The target is a SUF system NifU family Fe-S cluster assembly protein from a Chloroflexota bacterium: MDNLYRDFILEHYRTPHNKGHLDPHDLEFADSNPTCGDEMSMTIQLDESREHIADVAFDGRGCAISQASASILTDDLRGKSLDAIKAMDPKELLDELGVPIGPARLKCALLSYKVLQGAVRGSEVAWPKEAEAVAGA

The starting binder is an antibody Fv: VH: QVQLQESGPGLVKPSETLSLTCTVSGYPINNFFDVNWIRQPFGKGLEWMGYIYYAPGAEFNPSLKNRVTISRDTSKNQFSLKLSSVTAADTAVYYCARLHSSPEEHYWGQGTTVTVSS VL: DIQMTQSPSSLSASVGDRVTITCRASQDISYDLNWYQQKPGKAPKLLIYYADLLYSGVPSRFSGSGSGTDYTFTISSLQPEDIATYFCQQDYSYPWTFGGGTKLEIK

Structure prediction before any mutation:
């Protein structure tokens, strides 16, 4: 069981989906996880209505978890409305990784979500509470 | 080419404060650079002392019971470690390190030996 | 705190031998396990991260495996330059903790 989920993470880490930069783009945001020095940006093209994502790319550098998380997340975005993205539950991204994410790695796993929310909302957002649910839990 | 180098007094008296500096060359520390302090007592294993983020925030080993302060000075491109109320048990080699797990971001200083003796 | 129990504490082997070192965590650490090599008078060097990923420039004779609480480090064919002490370290939760080390010698 764990081997299949780990192989999925490693596949997305070694051959990331949607890595790059969209030019032109409608939305853009960049952020970092200072805990381990991960950096990430996203560029988004919207459809004609400007209500749905037409295309997305991410770029940056970081640990295996942060890169795989971005690859997995960005695979699911095309066609979604901006309102659906604003309402997205960060636990769903954690669940898609399929392995337990330790307290020291939660920000690695959720940096992509934070960057996406920043891009859609037009400004930096706080870390989701799931990234700070920690030690002793 | 990123390099870390520890410096400070090699001898510290009991009950005093141990003070070390980690100088970073080849990369500005205000550009997403973090540091860990790790020590190794003679004949023993490695002990993680704490971690300071580029952005506000730090984590410290609770076994050191608030004796540890880690700070940074971006104008000097340096991190600092202070360990208060030292005893002979604090005699060790002290390292600063960036423990990033990406393929190219893992760096250790050469280490500096600190002896706590009267 | 997550305790890391490393075994054996010392090991002698011949050049060309397969060497295996184990590390057990006091709880599931979900592949957040690194392996270091430390030569006398030198800082540790990262060899393996995320349980089995080779750090840049590390020879392929070094490998890692494991899951959950139990992790293994292997040198497939021991070389003279591999004489060192080896440590595991978890980065699943703070404080980050190290195994007690395995001192590897050539017979």
């Amino acid at each position: 069981m764990d081997n299949l989920y780990r192989d999925f993470i490693l596949e997305h880490y070694r051959t990331p989906h949607n890595k790059g930069h969209l030019d032109p783009h409608d939305l853009e945001f960049a952020d970092s996880n200072p805990t381990c020095g991960d950096e990430m940006s996203m560029t988004i093209q919207l459809d004609e209505s400007r209500e749905h994502i037409a295309d997305v790319a991410f770029d940056g550098r970081g640990c295996a978890i942060s890169q795989a998380s971005a690859s997995i997340l960005t695979d699911d975005l095309r066609g979604k409305s901006l309102d659906a993205i604003k309402a997205m539950d960060p636990k769903e991204l954690l669940d898609e990784l399929g392995v337990p994410i330790g307290p020291a790695r939660l920000k690695c796993a959720l940096l992509s979500y934070k960057v996406l929310q920043g891009a859609v909302r037009g400004s930096e957002v706080a870390w989701p509470k799931e990234a700070e649910a920690v030690a002793g839990a | 080419q990123v390099q870390l180098q520890e410096s400070g007094p090699g001898l510290v008296k009991p009950s005093e404060t141990l003070s070390l500096t980690c100088t970073v060359s080849g990369y500005p520390i205000n550009n997403f650079f973090d540091v860990n302090w790790i020590r190794q007592p003679f004949g023993k294993g490695l002990e993680w002392m704490g971690y300071i983020y580029y952005a506000p925030g730090a984590e410290f080993n609770p076994s050191l019971k608030n004796r540890v302060t880690i700070s940074r000075d971006t104008s000097k491109n340096q991190f600092s470690l202070k360990l208060s109320s030292v005893t002979a048990a604090d005699t060790a080699v002290y390292y600063c390190a960036r423990l990033h797990s990406s393929p190219e971001e893992h760096y250790w200083g050469q280490g500096t030996t600190v002896t706590v003796s009267s | 705190d997550i305790q890391m129990t490393q075994s054996p504490s010392s090991l002698s082997a011949s050049v060309g031998d397969r060497v295996t070192i184990t590390c057990r965590a006091s709880q599931d650490i979900s592949y957040d396990l690194n392996w270091y090599q430390q030569k006398p008078g030198k800082a540790p060097k990262l060899l393996i991260y995320y349980a089995d990923l080779l750090y840049s420039g590390v020879p392929s004779r070094f490998s890692g495996s494991g899951s959950g609480t139990d992790y293994t480090f292997t040198i497939s064919s021991l070389q003279p330059e591999d004489i060192a002490t080896y440590f595991c370290q978890q980065d699943y939760s703070y404080p980050w903790t190290f195994g007690g080390g395995t001192k590897l010698e050539i017979k």

Binder residues are marked HC (heavy chain) or LC (light chain), and unmarked residues are the target's. Numbering is sequential along each chain. The site includes loops around P34–C36, R61–C63 and V99–G102, the strand G37–E39, and helices bearing R6, L10, A104 and R105. All structures and binding outcomes here are computational estimates, and none has been measured.

The first mutant is HC S102R, at a CDR-H3 serine that grazes G62. By the model's reckoning, it is a weaker binder than the starting design, which remains the current lead. The arginine hydrogen-bonds to the backbones of G37 and R61, but its charge lies near that of R61, which may offset the gain.

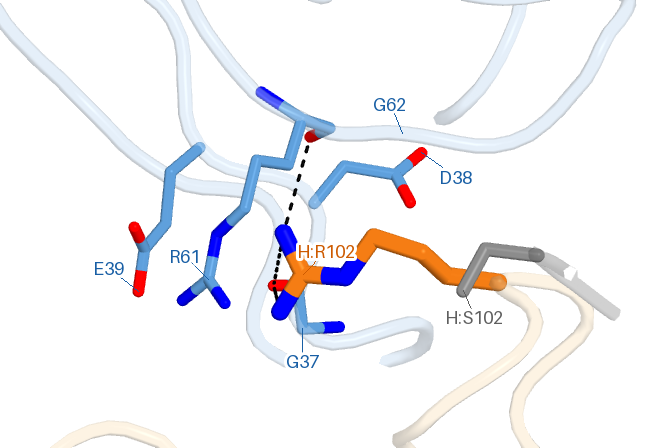
HC S102R near G37, R61 and G62, with the old side chain gray, the new one orange and target residues blue. Dashes in these pictures mark polar contacts in a single prediction; the text follows the consensus of the predictions, so the two can differ.

LC D32N replaces a CDR-L1 aspartate that forms a salt bridge with R105. Binding-wise, the mutant is predicted to be severely impaired. It has no reliable docked structure, suggesting that negative charge here helps seat the Fv.

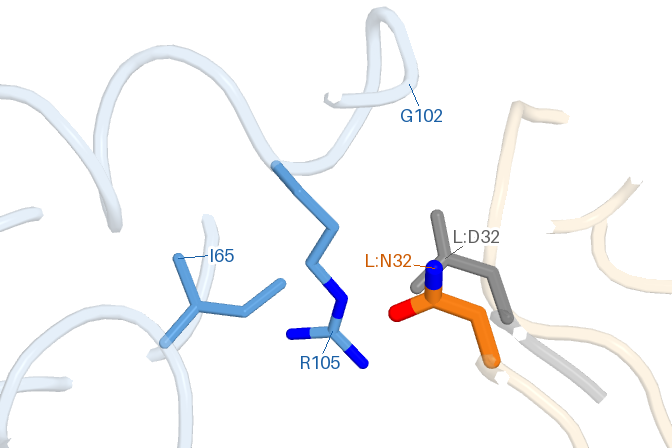
LC D32N with target I65, G102 and R105.

Here LC W96F is examined, at a CDR-L3 tryptophan that brushes A104. Predicted binding is enhanced, and the edit joins the current lead. The smaller ring also just brushes A104, and the salt bridge from LC D32 to R105 is lost, so the contacts do not explain the gain.

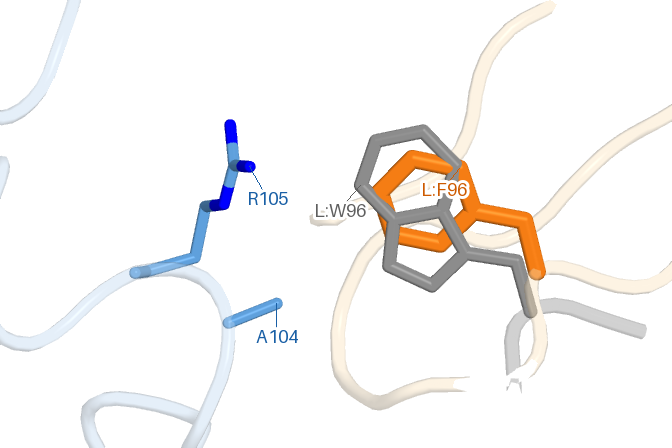
LC W96F beside target A104 and R105.

HC Y51E with LC Y49G/Y92I replaces three tyrosines. HC Y51 rests on T35, LC Y49 hydrogen-bonds to Y13, and LC Y92 covers G102 and P103 while pairing backbones with A104. With these edits, computed binding weakens sharply. No dependable complex emerges; lost aromatic packing is a plausible cause, though no single edit can be blamed.

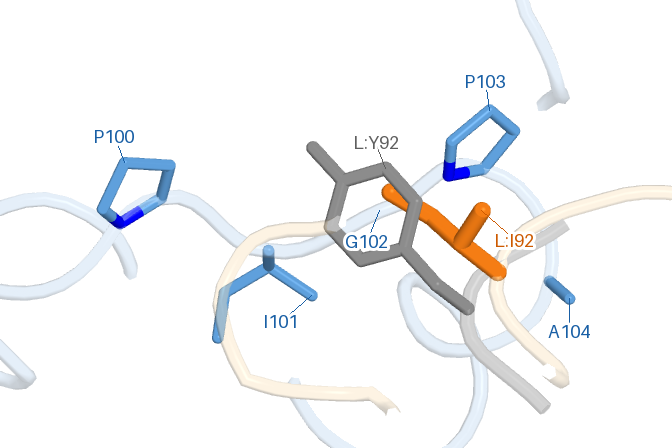
LC Y92I along target P100–A104.

LC S93D alters a CDR-L3 serine lying against P103. For this mutant, the modelled interface binds much as before, and serine stays. Aspartate keeps the P103 contact and apparently finds no partner for its charge.

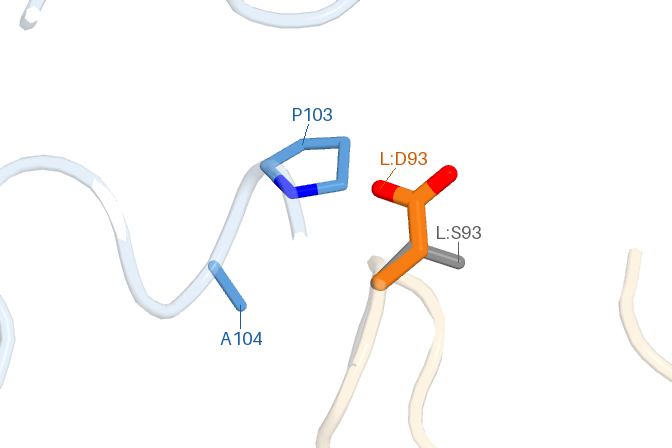
LC S93D beside target P103 and A104.

LC D91N/Y92K/S93R rewrites a CDR-L3 stretch whose aspartate pairs with R105 and whose tyrosine and serine meet G102–A104. The model rates it a far weaker binder than the current lead, with no settled placement. Removing an acid and adding two bases near R105 probably causes repulsion, although the ring is lost too.

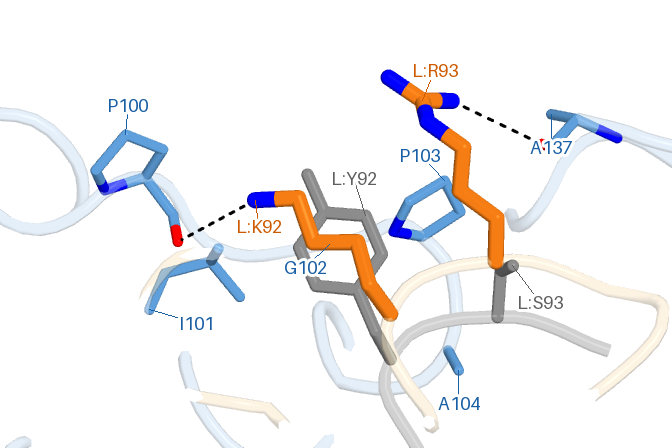
LC Y92K/S93R along target P100–A104.

HC Y53V/E105Q with LC Y50I reaches three patches. HC Y53 contacts P34 and T35, HC E105 forms a salt bridge with R61, and LC Y50 nestles among R6, L10, A64 and I65. Predicted binding is badly impaired, and the binding mode becomes uncertain. The shorter, branched side chains may not fill the space the rings leave, and glutamine cannot keep the charge pair.

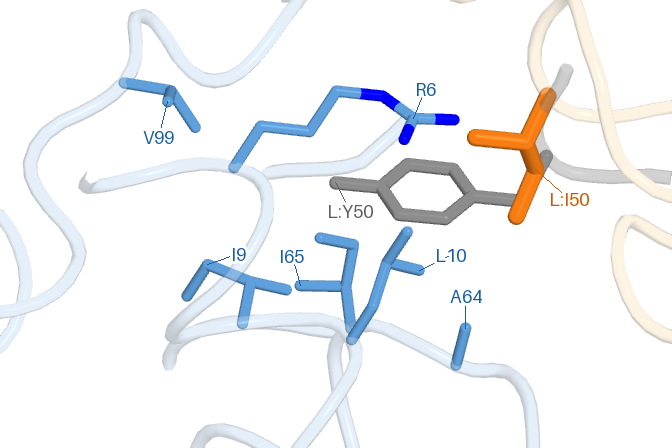
LC Y50I among target R6, L10, A64 and I65.

Next comes LC A51T, at a CDR-L2 alanine in marginal contact with R6. Modelled binding is enhanced, and the edit is carried forward alongside LC W96F. Threonine makes equally little contact, leaving the reason unclear.

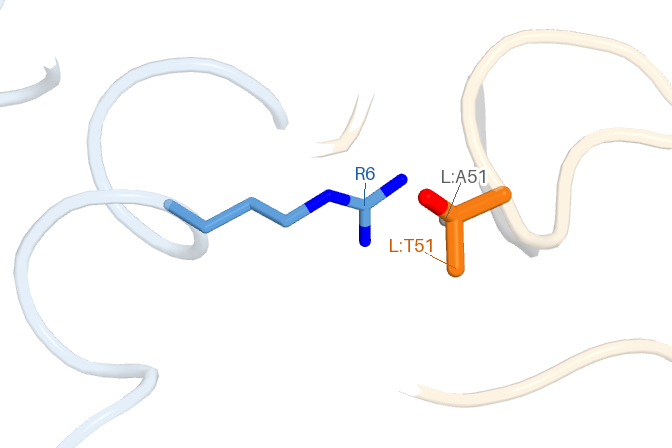
LC A51T beside target R6.

In HC Y54L with LC L53D/S93I, the original tyrosine has no steady contact, the leucine lies against L10 and Y13, and the serine meets P103. With these edits, binding is expected to weaken greatly. No trustworthy complex results, and one suspect is the carboxylate placed against a hydrophobic patch.

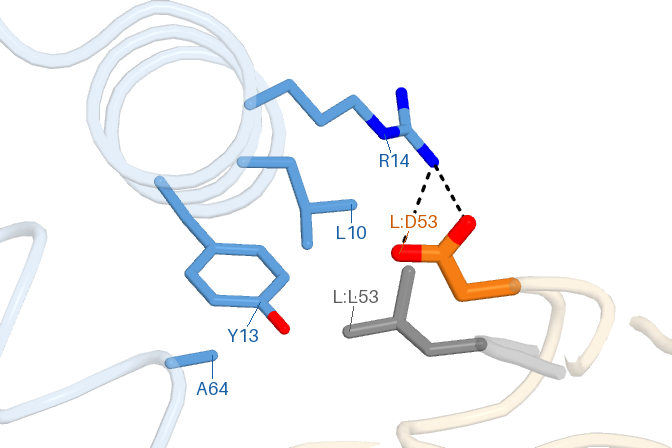
LC L53D with target L10, Y13 and R14.

HC S101F enlarges a CDR-H3 serine that only skims C63 and R105. For this mutant, the computed interface binds worse, and the edit is set aside. The ring fits against C63, A104, R105 and C108, so the contacts give no evident reason; it may carry a steric cost in this setting.

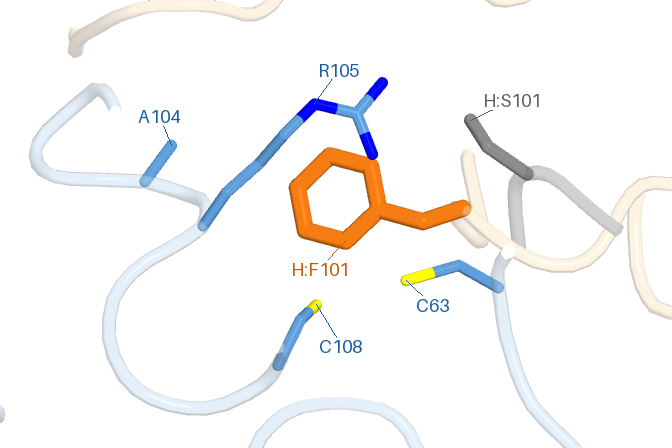
HC S101F among target C63, A104, R105 and C108.

LC S93D returns, now on the lead carrying LC A51T, where the serine still touches P103. By the model's reckoning, it binds about as well as the current lead and is not kept. The P103 contact again survives, suggesting that either small polar residue serves.

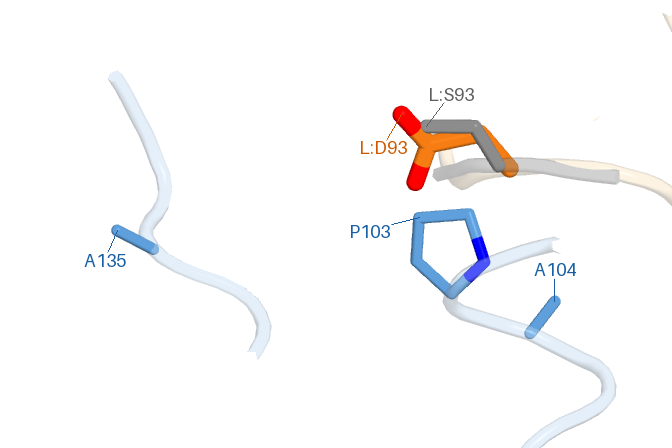
LC S93D with target P103, A104 and A135.

LC S30T/Y92F/Y94D changes a serine hydrogen-bonded to the P100 backbone, the tyrosine over G102 and P103, and another touching T35 and A104. Binding-wise, the mutant is computed to be heavily impaired. Threonine and phenylalanine preserve their predecessors' contacts, whereas LC D94 makes no steady one. That points to LC Y94D, though it is not tested alone.

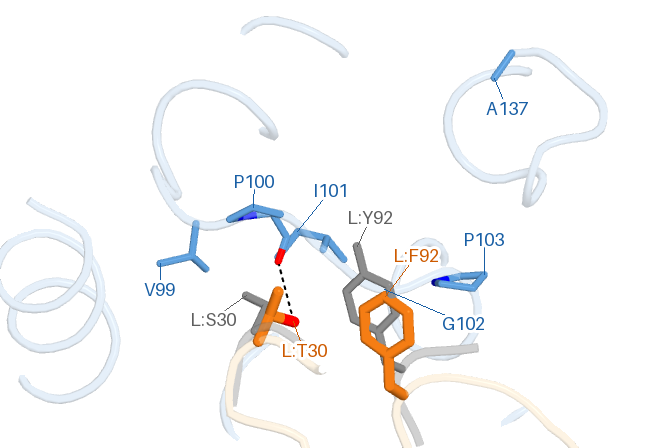
LC S30T/Y92F along target V99–P103.

Here HC Y53S is examined, trimming a CDR-H2 tyrosine that leans on P34. Predicted binding is essentially unaffected, so the lead keeps tyrosine. Serine hydrogen-bonds to the P34 backbone and touches T35, while HC A55 meets P34, perhaps compensating for the ring.

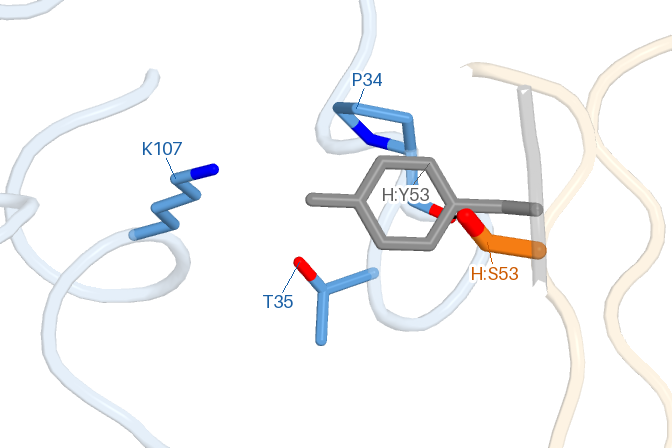
HC Y53S beside target P34 and T35.

LC L53S changes only the CDR-L2 leucine against L10 and Y13. With this edit, modelled binding weakens steeply. Serine gains a hydrogen bond to R14, but the leucine's packing disappears and LC Y50 loses A64. A polar bond seems a poor substitute for hydrophobic cover here.

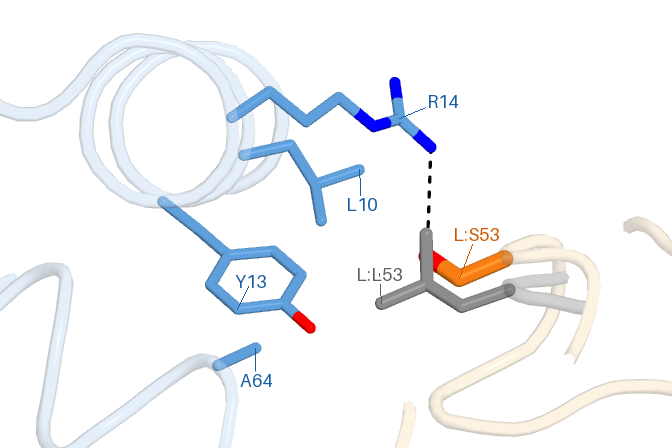
LC L53S with target L10, Y13, R14 and A64.

HC Y27D/S101G/S102I alters residues that lightly touch E39, the C63 and R105 pair, and G62, respectively. The resulting interface is predicted to bind worse. Isoleucine settles on G62, the other two make no steady contact, and the hydrogen bond from LC Y49 to Y13 is lost. Glycine might loosen CDR-H3, but the effects cannot be separated.

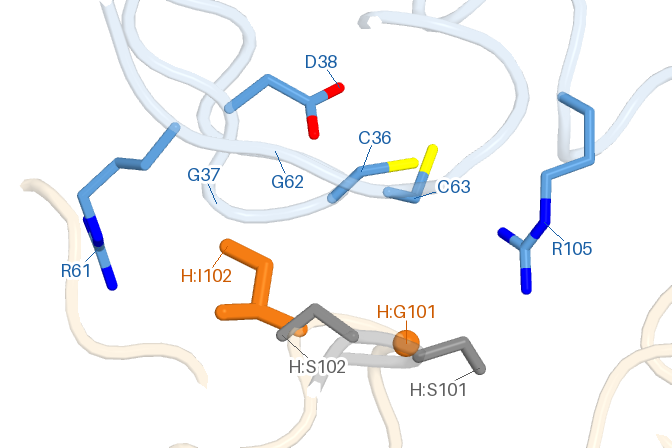
HC S101G/S102I near target R61, G62, C63 and R105.

HC Y51M/S101F/S102R replaces the tyrosine on T35 and the two serines that graze C63, R105 and G62. The model makes it a stronger binder than the current lead, and all three edits are kept. Methionine scarcely reaches T35, phenylalanine lies against C63, A104, R105 and C108, and arginine forms a salt bridge with D38 while still near R61. HC Y54 also gains a backbone hydrogen bond to T35. Each serine edit fares worse alone, so the benefit appears to depend on context, perhaps through a reseating of the heavy chain.

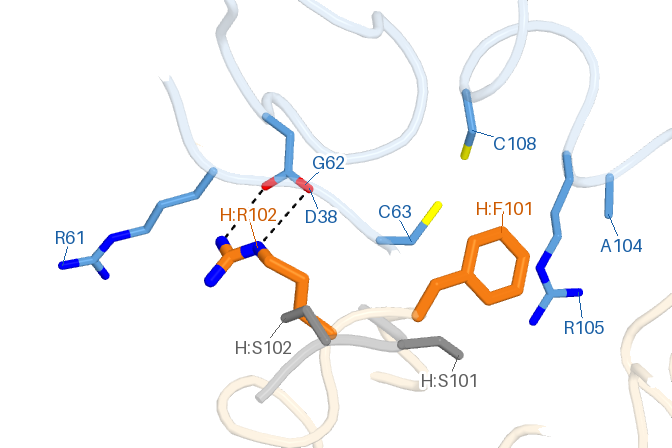
HC S101F/S102R with target D38, R61, C63, R105 and C108.

The best design overall carries HC Y51M/S101F/S102R and LC A51T/W96F, and is predicted to bind far better than the start, with a confidently modelled interface: VH: QVQLQESGPGLVKPSETLSLTCTVSGYPINNFFDVNWIRQPFGKGLEWMGMIYYAPGAEFNPSLKNRVTISRDTSKNQFSLKLSSVTAADTAVYYCARLHFRPEEHYWGQGTTVTVSS VL: DIQMTQSPSSLSASVGDRVTITCRASQDISYDLNWYQQKPGKAPKLLIYYTDLLYSGVPSRFSGSGSGTDYTFTISSLQPEDIATYFCQQDYSYPFTFGGGTKLEIK

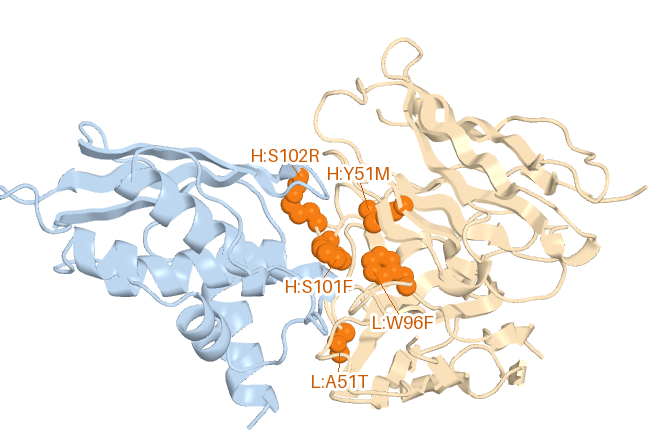
The final complex, with the target pale blue, the binder pale orange and side chains that differ from the start as orange spheres.

The predictions favor a light chain that answers the target's arginines with acids: LC D32 and LC D91 at R105, and LC D52 at R6. Only LC D32 is tested alone. They also favor aromatics at LC 50, 92 and 94, over L10 and G102–A104, judging from contacts and combined edits. Hydrophobic LC L53 is preferred to serine, although its contacts are not evident in the final model. Threonine at LC 51 and phenylalanine at LC 96 help for unclear reasons, while LC 93 tolerates aspartate and HC 53 tolerates serine.

On the heavy chain, the predictions favor backbone hydrogen bonds along P34–C36, with a ring at HC 101 by C63 and C108, an arginine at HC 102 reaching D38, and methionine at HC 51, these three taken as a set. They disfavor either of those CDR-H3 edits alone, neutralizing LC D32, making LC 91–93 basic, and trading hydrophobic cover at L10 and Y13 for a small polar side chain.